Antibody Fv substitutions against an acyl carrier protein

The target is the acyl carrier protein from Neisseriales: MSTTLTTIQDLIVEKYGVDRAELLPNRPLSEFGLDSLSQVELLFTVEETFDITISDDRAQVGNLAELTALVDELLEAVALA

Starting Fv, numbered sequentially along each chain: VH: QVQLVETGGGLVQPGGSLRLSCEASEIISSSDFETWVRQAPGKGLEWVSLIADDGRQRLSDSLKGRFTVSRDNSKNTMNLEMNSLRAGDTAVYYCARYISVDNQERLVWGQGTTVTVSS VL: AIQLTQSPSSLSASVGDRVTITCQATHDVLKDFNWYQQKPGKAPKLLIYDTDKLETGVPSRFSGSGFGTTFTFTISSLQPEDIATYFCHQYLWFTMIFGPGTKVEIK

Modelled complex:
Amino acid sequence: MSTTLTTIQDLIVEKYGVDRAELLPNRPLSEFGLDSLSQVELLFTVEETFDITISDDRAQVGNLAELTALVDELLEAVALA
Amino acid sequence: QVQLVETGGGLVQPGGSLRLSCEASEIISSSDFETWVRQAPGKGLEWVSLIADDGRQRLSDSLKGRFTVSRDNSKNTMNLEMNSLRAGDTAVYYCARYISVDNQERLVWGQGTTVTVSS
Amino acid sequence: AIQLTQSPSSLSASVGDRVTITCQATHDVLKDFNWYQQKPGKAPKLLIYDTDKLETGVPSRFSGSGFGTTFTFTISSLQPEDIATYFCHQYLWFTMIFGPGTKVEIK
């Protein structure tokens, strides 16, 4: 389990009180009870936490595995620059 | 229910600038977002920007460098600064507040202000 | 990228006709799916939210359904006041995605 995934899961548990056992990487985010406003807030929180910027054309992810992969890709790009 | 009023639209020549304002009847909460959405004549709606009460914001990638979004919380006003305007920017510009009411997310819309870019 | 398509682009029907509009998403979509009515010179008005739920004060002749990437909006008996453009709409993270619209007219 990646450090990025674990960090994102911990953020969601802390901010929204979702049961950690429910945060399966491939389940749609809507199934955790995160509405559209909470998802916007989560994206801003992820950007702050990892010190990255997610463009609007890249923010088309539907589950935690996809979000984790995007964050890891952006972190790698920042490291190479 | 919150009411939103846009001002600042008008006729401008290509390359010109305009500043749109959106004044709300209720103070924005920390859980709300405000957005600009535009609609070209006979076309669909296109998202422009989103901003929170604390200034966290996102602007459409295609408009970065020409448009800037901001809030003046003391006036309960969201602004859109538009520079280097082109014919393709001709549209009705709506402000909207993205809120949660009775566990339903919804947009509350203003009436729009018209921007026409024409020589 | 996520896009919404909408069919038909326009239609003309008689008062009392059943009208159906379809919207397709190109990807798995995790956000609430909504239908708006827009009359000329007016802001969009929410009719259907969360796929099939009727907004308060909206007549029961309006309905929605859908599953997966295909969503349908229906007017069971078209009335003269229903002349408008109808949009599907979906939230996607910090952005929102709209269908191109369907113009509905009376014959």

All structures and binding outcomes here are computed predictions, and none has been measured.

1. The first mutant is heavy N103G, at a CDR-H3 asparagine with no lasting target contact. It is predicted to be neutral. Glycine makes no lasting contact either, which probably explains the indifference, and the starting Fv remains the baseline.

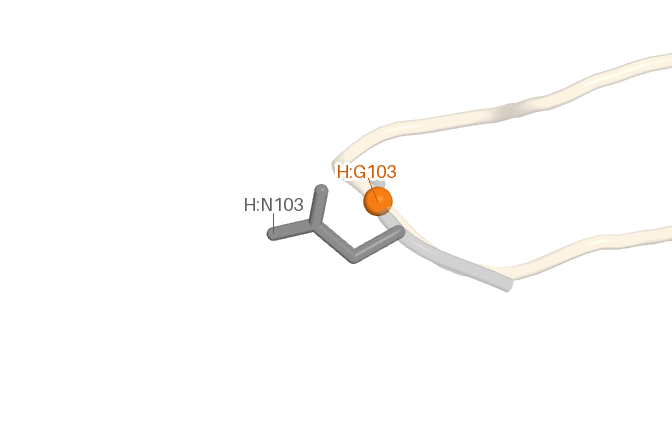
Heavy N103G, with the old side chain gray and the new orange; target residues, blue in close-ups, are too distant to appear here. In every panel, a dashed line is a polar contact in that particular model; the text counts only contacts that most of the models share.

2. Heavy D32Q replaces a CDR-H1 aspartate that has no consistent partner on the target. The calculation favors it, and it becomes the baseline. Glutamine has no partner either. Elsewhere, light H27 now meets target Q60, and target E41 trades a salt bridge with heavy R56 for contact with heavy F33. Removing a negative charge may suit this acidic target, but no direct contact explains the gain.

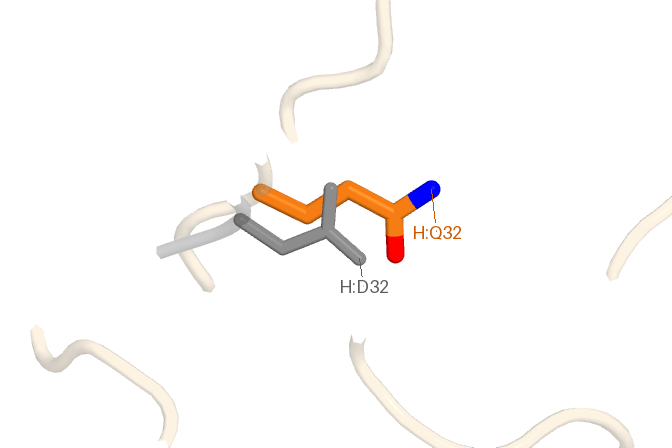
Heavy D32Q, with no target residue near enough to draw.

3. Heavy R56K comes with heavy I99F. The arginine lies against target F44 and pairs with E48, while the isoleucine makes no stable contact. Predicted binding is about the same, so neither is kept. Lysine preserves both interactions and phenylalanine only grazes target L37, suggesting that either positive side chain can serve at heavy 56.

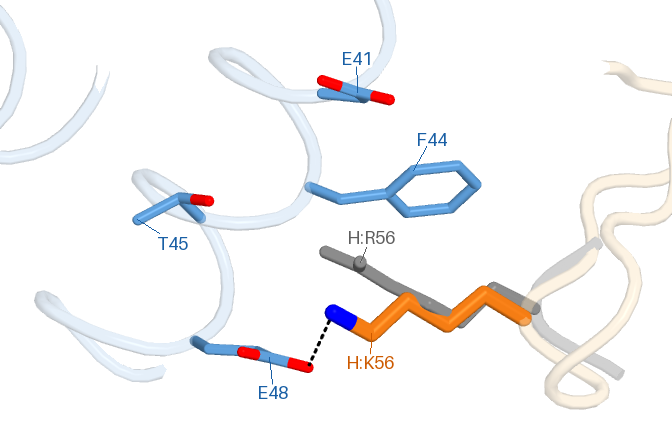
Heavy R56K beside target E41, F44, T45 and E48.

4. This mutant combines heavy S31W and light Y91P. The serine skims target L37 and E41, and the tyrosine rests on target S36. The pair is predicted to bind worse and is dropped. Tryptophan hardly reaches target L37, the proline backbone hydrogen-bonds to target S36, and light I2 and H27 lose target Q60. Proline may distort CDR-L3, though the bulky tryptophan could also be responsible.

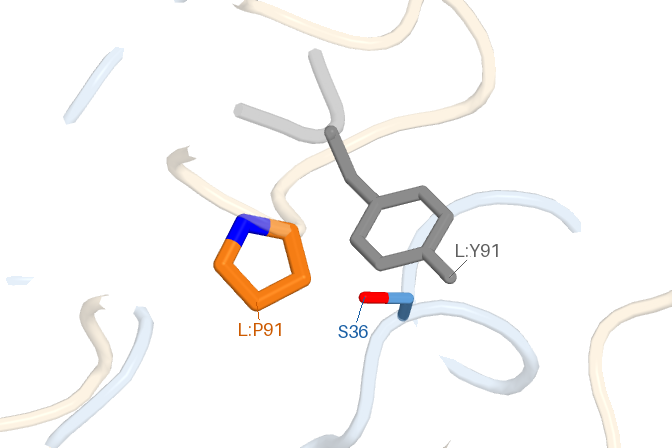
Light Y91P next to target S36.

5. Light Y91L changes only the tyrosine resting on target S36. The calculation shows no clear preference, and tyrosine stays. Leucine covers the same serine, so this contact apparently does not need an aromatic ring.

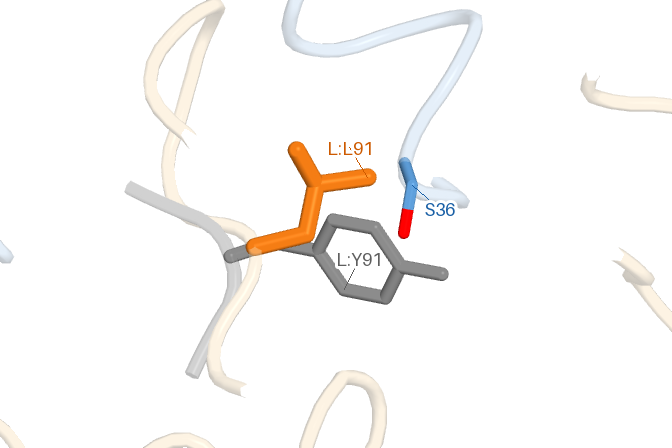
Light Y91L with target S36.

6. Heavy R58S is paired with heavy Y98T. In CDR-H2, the arginine forms a salt bridge with target E47, hydrogen-bonds to the I54 backbone and touches S55; in CDR-H3, the tyrosine contacts target L37. The mutant is strongly disfavored by the calculation and is discarded. It cannot be placed reliably on the target, so its contacts are unknown. Losing the arginine's charge and reach is a plausible cause, but the two effects cannot be separated.

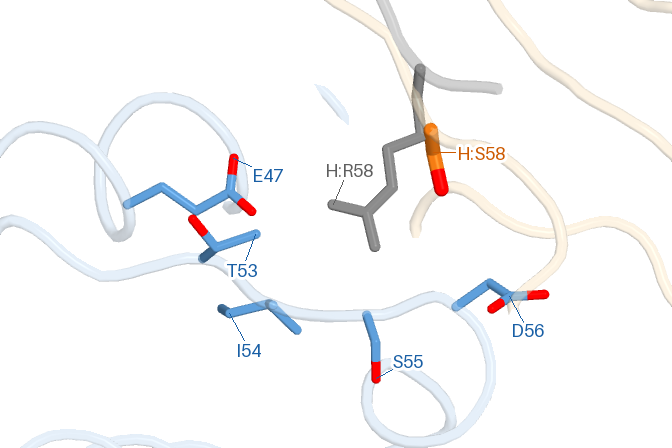
Heavy R58S with target E47, T53, I54, S55 and D56.

7. Next come heavy A52I and heavy Y98H. The CDR-H2 alanine has no regular contact, while the tyrosine sits against target L37. This mutant is predicted to bind better, and both substitutions join the baseline. Isoleucine reaches target L37 and F44, whereas histidine just brushes S36. Covering this hydrophobic helix face with a larger aliphatic side chain is a likely benefit, although neither substitution is tested alone.

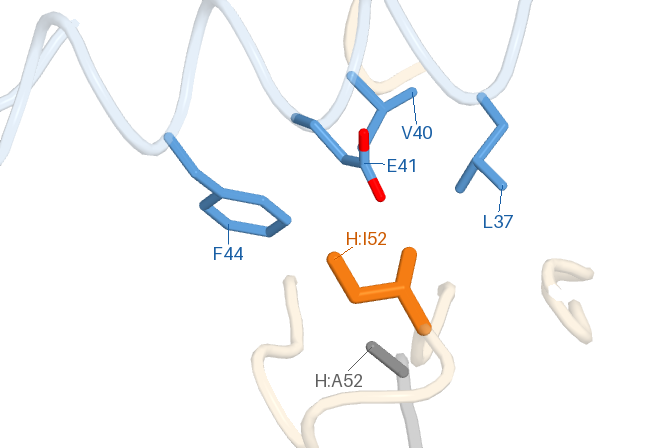
Heavy A52I facing target L37, V40, E41 and F44.

8. Heavy L59Y accompanies the reversion heavy H98Y. The leucine makes slight contact with target D56, as the histidine does with target S36. The combination is predicted to be deleterious, so the baseline holds. Heavy Y59 remains marginal, while heavy Y98 contacts target S36 and L37 and hydrogen-bonds to the S36 backbone. However, heavy I52 loses target L37, and heavy R58 loses a salt bridge with target D56. Heavy Y98 may compete with the isoleucine for space, though heavy Y59 could contribute.

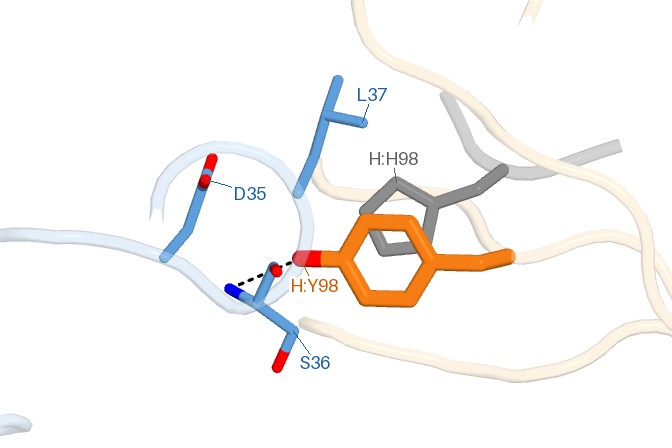
Heavy H98Y near target D35, S36 and L37.

9. Heavy F33V and heavy S100T change a CDR-H1 phenylalanine lying on target S36 and L37 and a CDR-H3 serine without a persistent contact. The pair is predicted to be beneficial and is carried forward. Valine keeps both contacts, and threonine adds none. Heavy S31, I52 and H98 now settle against target L37, V40 and S36, respectively. The smaller valine may let its neighbors fit more closely, but an indirect effect of threonine remains possible.

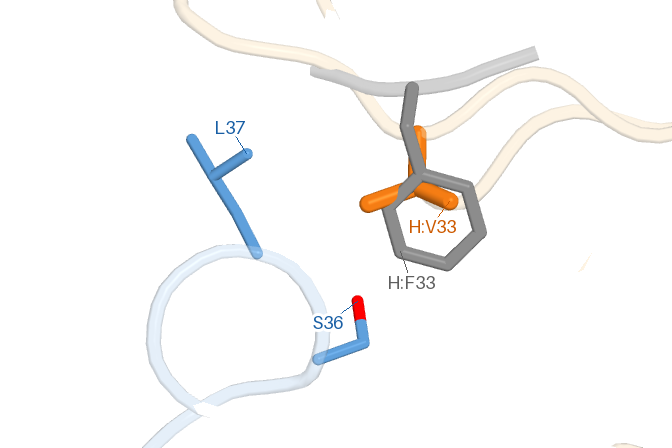
Heavy F33V beside target S36 and L37.

10. Here the substitutions are heavy R58W and heavy E105L. The arginine pairs with target E47 and D56, touches F44 and hydrogen-bonds to the I54 backbone. The CDR-H3 glutamate hydrogen-bonds to both the side chain and backbone of target S36. Predicted binding is far worse, and neither is retained. Tryptophan keeps the backbone bond and lies on target L43 and F44, but cannot form the salt bridges; leucine touches S36 without hydrogen bonding. Hydrophobic contact seems a poor replacement for these polar interactions.

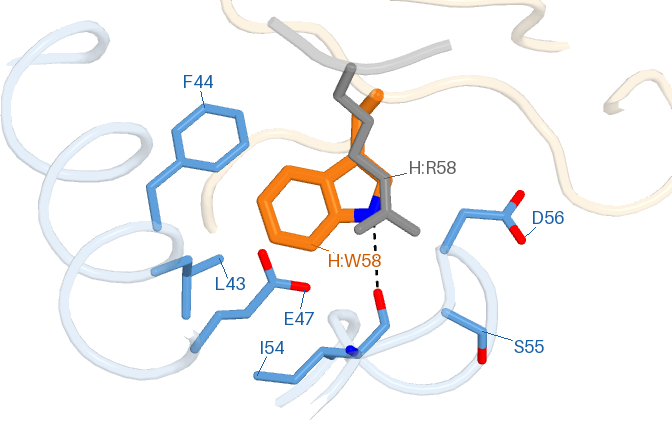
Heavy R58W among target L43, F44, E47, I54, S55 and D56.

11. Heavy S31N and heavy V33G alter two CDR-H1 residues touching target L37, with the valine also touching S36. The calculation disfavors this mutant, and it is set aside. The Fv shifts on the target: asparagine hydrogen-bonds to target S38, glycine holds no contact, and heavy L50 loses target V40 and F44. Removing the valine side chain probably takes away support for the hydrophobic patch, though asparagine may also encourage the shift.

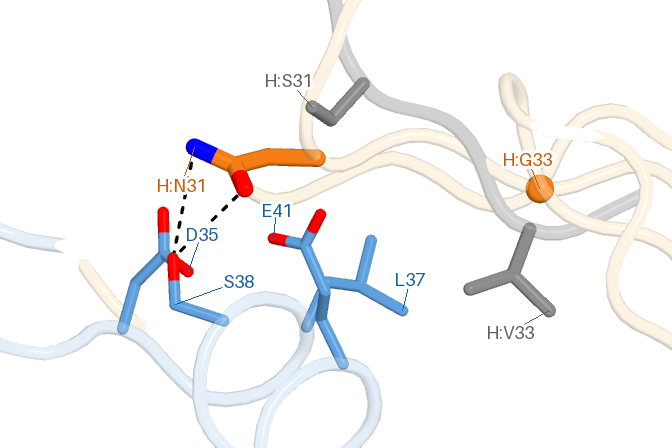
Heavy S31N and V33G, with the old binder overlaid on the new pose, near target D35, L37, S38 and E41.

12. Heavy R56K returns alongside heavy E105I. The arginine contacts target F44, pairs with E48 and lies near the like-charged K15; the glutamate hydrogen-bonds to target S36. This mutant is predicted to be strongly deleterious and is not adopted. Lysine keeps target F44 but loses the salt bridge, and isoleucine touches target D35 and S36 without hydrogen bonds. Since lysine is tolerated in mutant 3, on an earlier baseline, suspicion falls mainly on losing the glutamate.

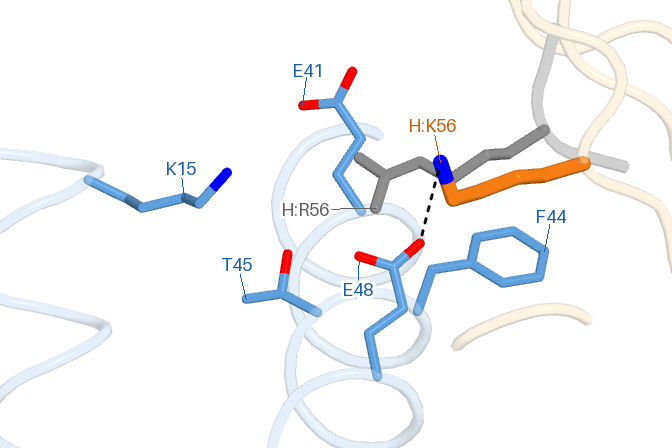
Heavy R56K with target K15, E41, F44, T45 and E48.

13. Heavy S31K replaces the serine next to target L37. The prediction is neutral, leaving the baseline unchanged. Lysine maintains that contact but finds no salt bridge, so added positive charge alone does not appear to help here.

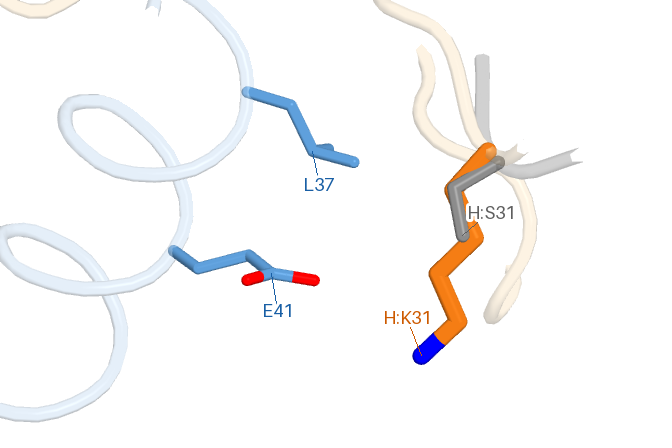
Heavy S31K near target L37 and E41.

14. Light D28N changes a CDR-L1 aspartate whose backbone hydrogen-bonds to target S30. It is predicted to bind about as well as the baseline, which stays. Asparagine makes the same bond, as expected for an interaction that does not use the side chain.

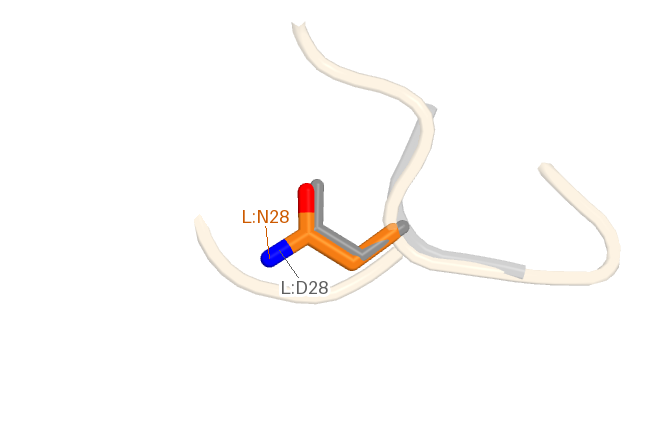
Light D28N, with no target residue within drawing range.

15. Heavy V33A shortens the side chain contacting target S36 and L37. It is predicted to bind worse, so valine remains. Alanine only grazes target L37, and the heavy S31, I52 and H98 contacts gained in mutant 9 disappear. This single substitution suggests that valine's branched side chain helps organize the surrounding interface.

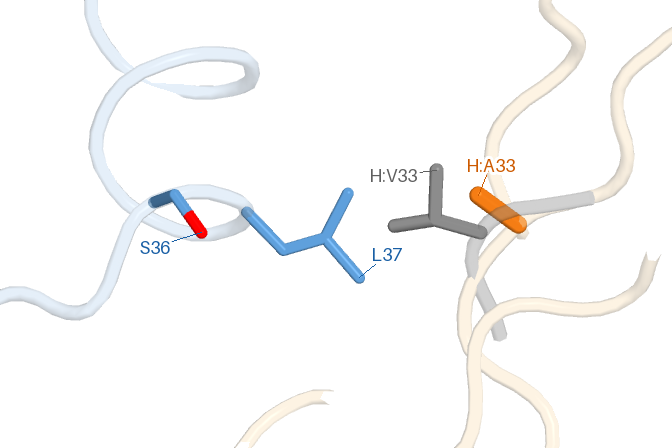
Heavy V33A with target S36 and L37.

16. Light Y91F removes the hydroxyl from the tyrosine against target S36. The calculation neither favors nor disfavors it, and it is not kept. Phenylalanine makes the same contact, so the hydroxyl looks dispensable, consistent with the leucine mutant.

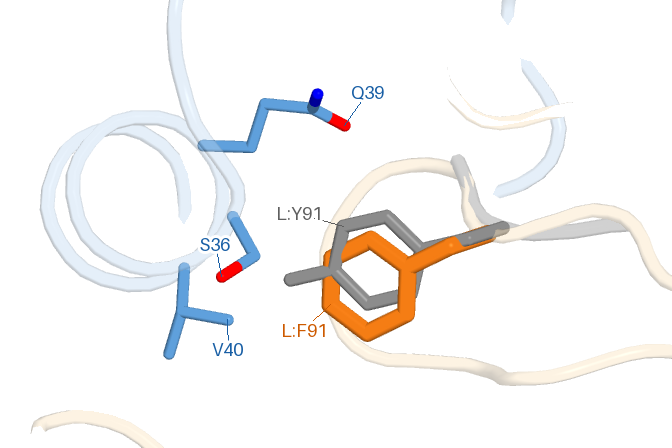
Light Y91F beside target S36, Q39 and V40.

17. Heavy D53E and heavy E105D change a CDR-H2 aspartate that skims target L37 and the glutamate bonded to target S36. Together they are predicted to be neutral, and the baseline stands. Heavy E53 has no lasting contact, while heavy D105 preserves both hydrogen bonds to S36. The carboxylate therefore seems to matter more than side-chain length.

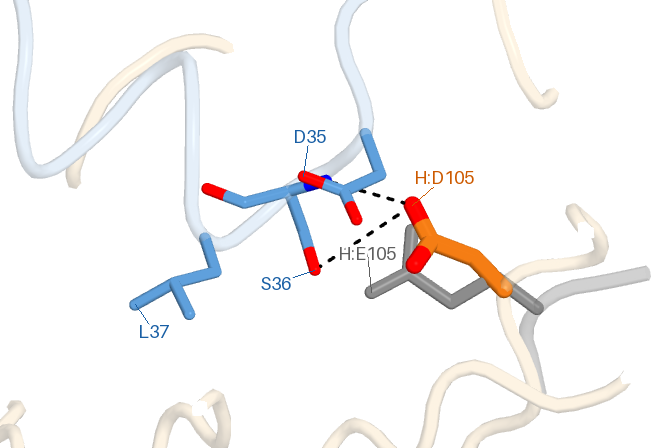
Heavy E105D next to target D35, S36 and L37.

The best design overall is mutant 9, carrying heavy D32Q, F33V, A52I, Y98H and S100T: VH: QVQLVETGGGLVQPGGSLRLSCEASEIISSSQVETWVRQAPGKGLEWVSLIIDDGRQRLSDSLKGRFTVSRDNSKNTMNLEMNSLRAGDTAVYYCARHITVDNQERLVWGQGTTVTVSS VL: AIQLTQSPSSLSASVGDRVTITCQATHDVLKDFNWYQQKPGKAPKLLIYDTDKLETGVPSRFSGSGFGTTFTFTISSLQPEDIATYFCHQYLWFTMIFGPGTKVEIK

It is predicted to bind far better than the starting Fv, with moderate confidence in the modelled interface.

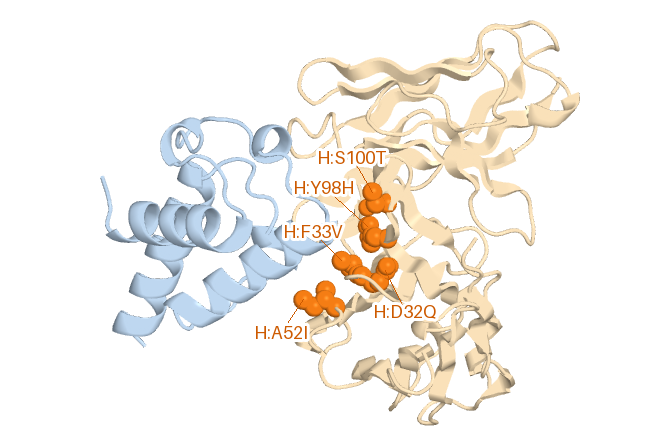
The final complex, with the target pale blue, the binder pale orange and side chains that differ from the start as orange spheres.

Against this target, the predictions favor medium-sized aliphatic side chains over the helix face formed by target L37, V40 and F44, supplied here by heavy V33, L50 and I52. Beside that patch they favor positive residues that reach acidic partners: heavy R58 for target E47 and D56, and arginine or possibly lysine at heavy 56 for target E48. Target S36 appears best served by a carboxylate at heavy 105, with histidine at heavy 98. Most of these preferences are inferred from paired substitutions, whereas glutamine over aspartate at heavy 32 and valine over alanine at heavy 33 are tested alone.

On the light chain, W93 lies among target L29, L42, L43, V61 and L67, F94 covers target L43 and A59, and H27 hydrogen-bonds to the target loop around Q60. These look central in the model, although no mutant tests them. Light 91 accepts tyrosine, phenylalanine or leucine. The predictions argue against shrinking heavy 33 below valine, removing the charge at heavy 58, making heavy 105 hydrophobic, or combining proline at light 91 with tryptophan at heavy 31.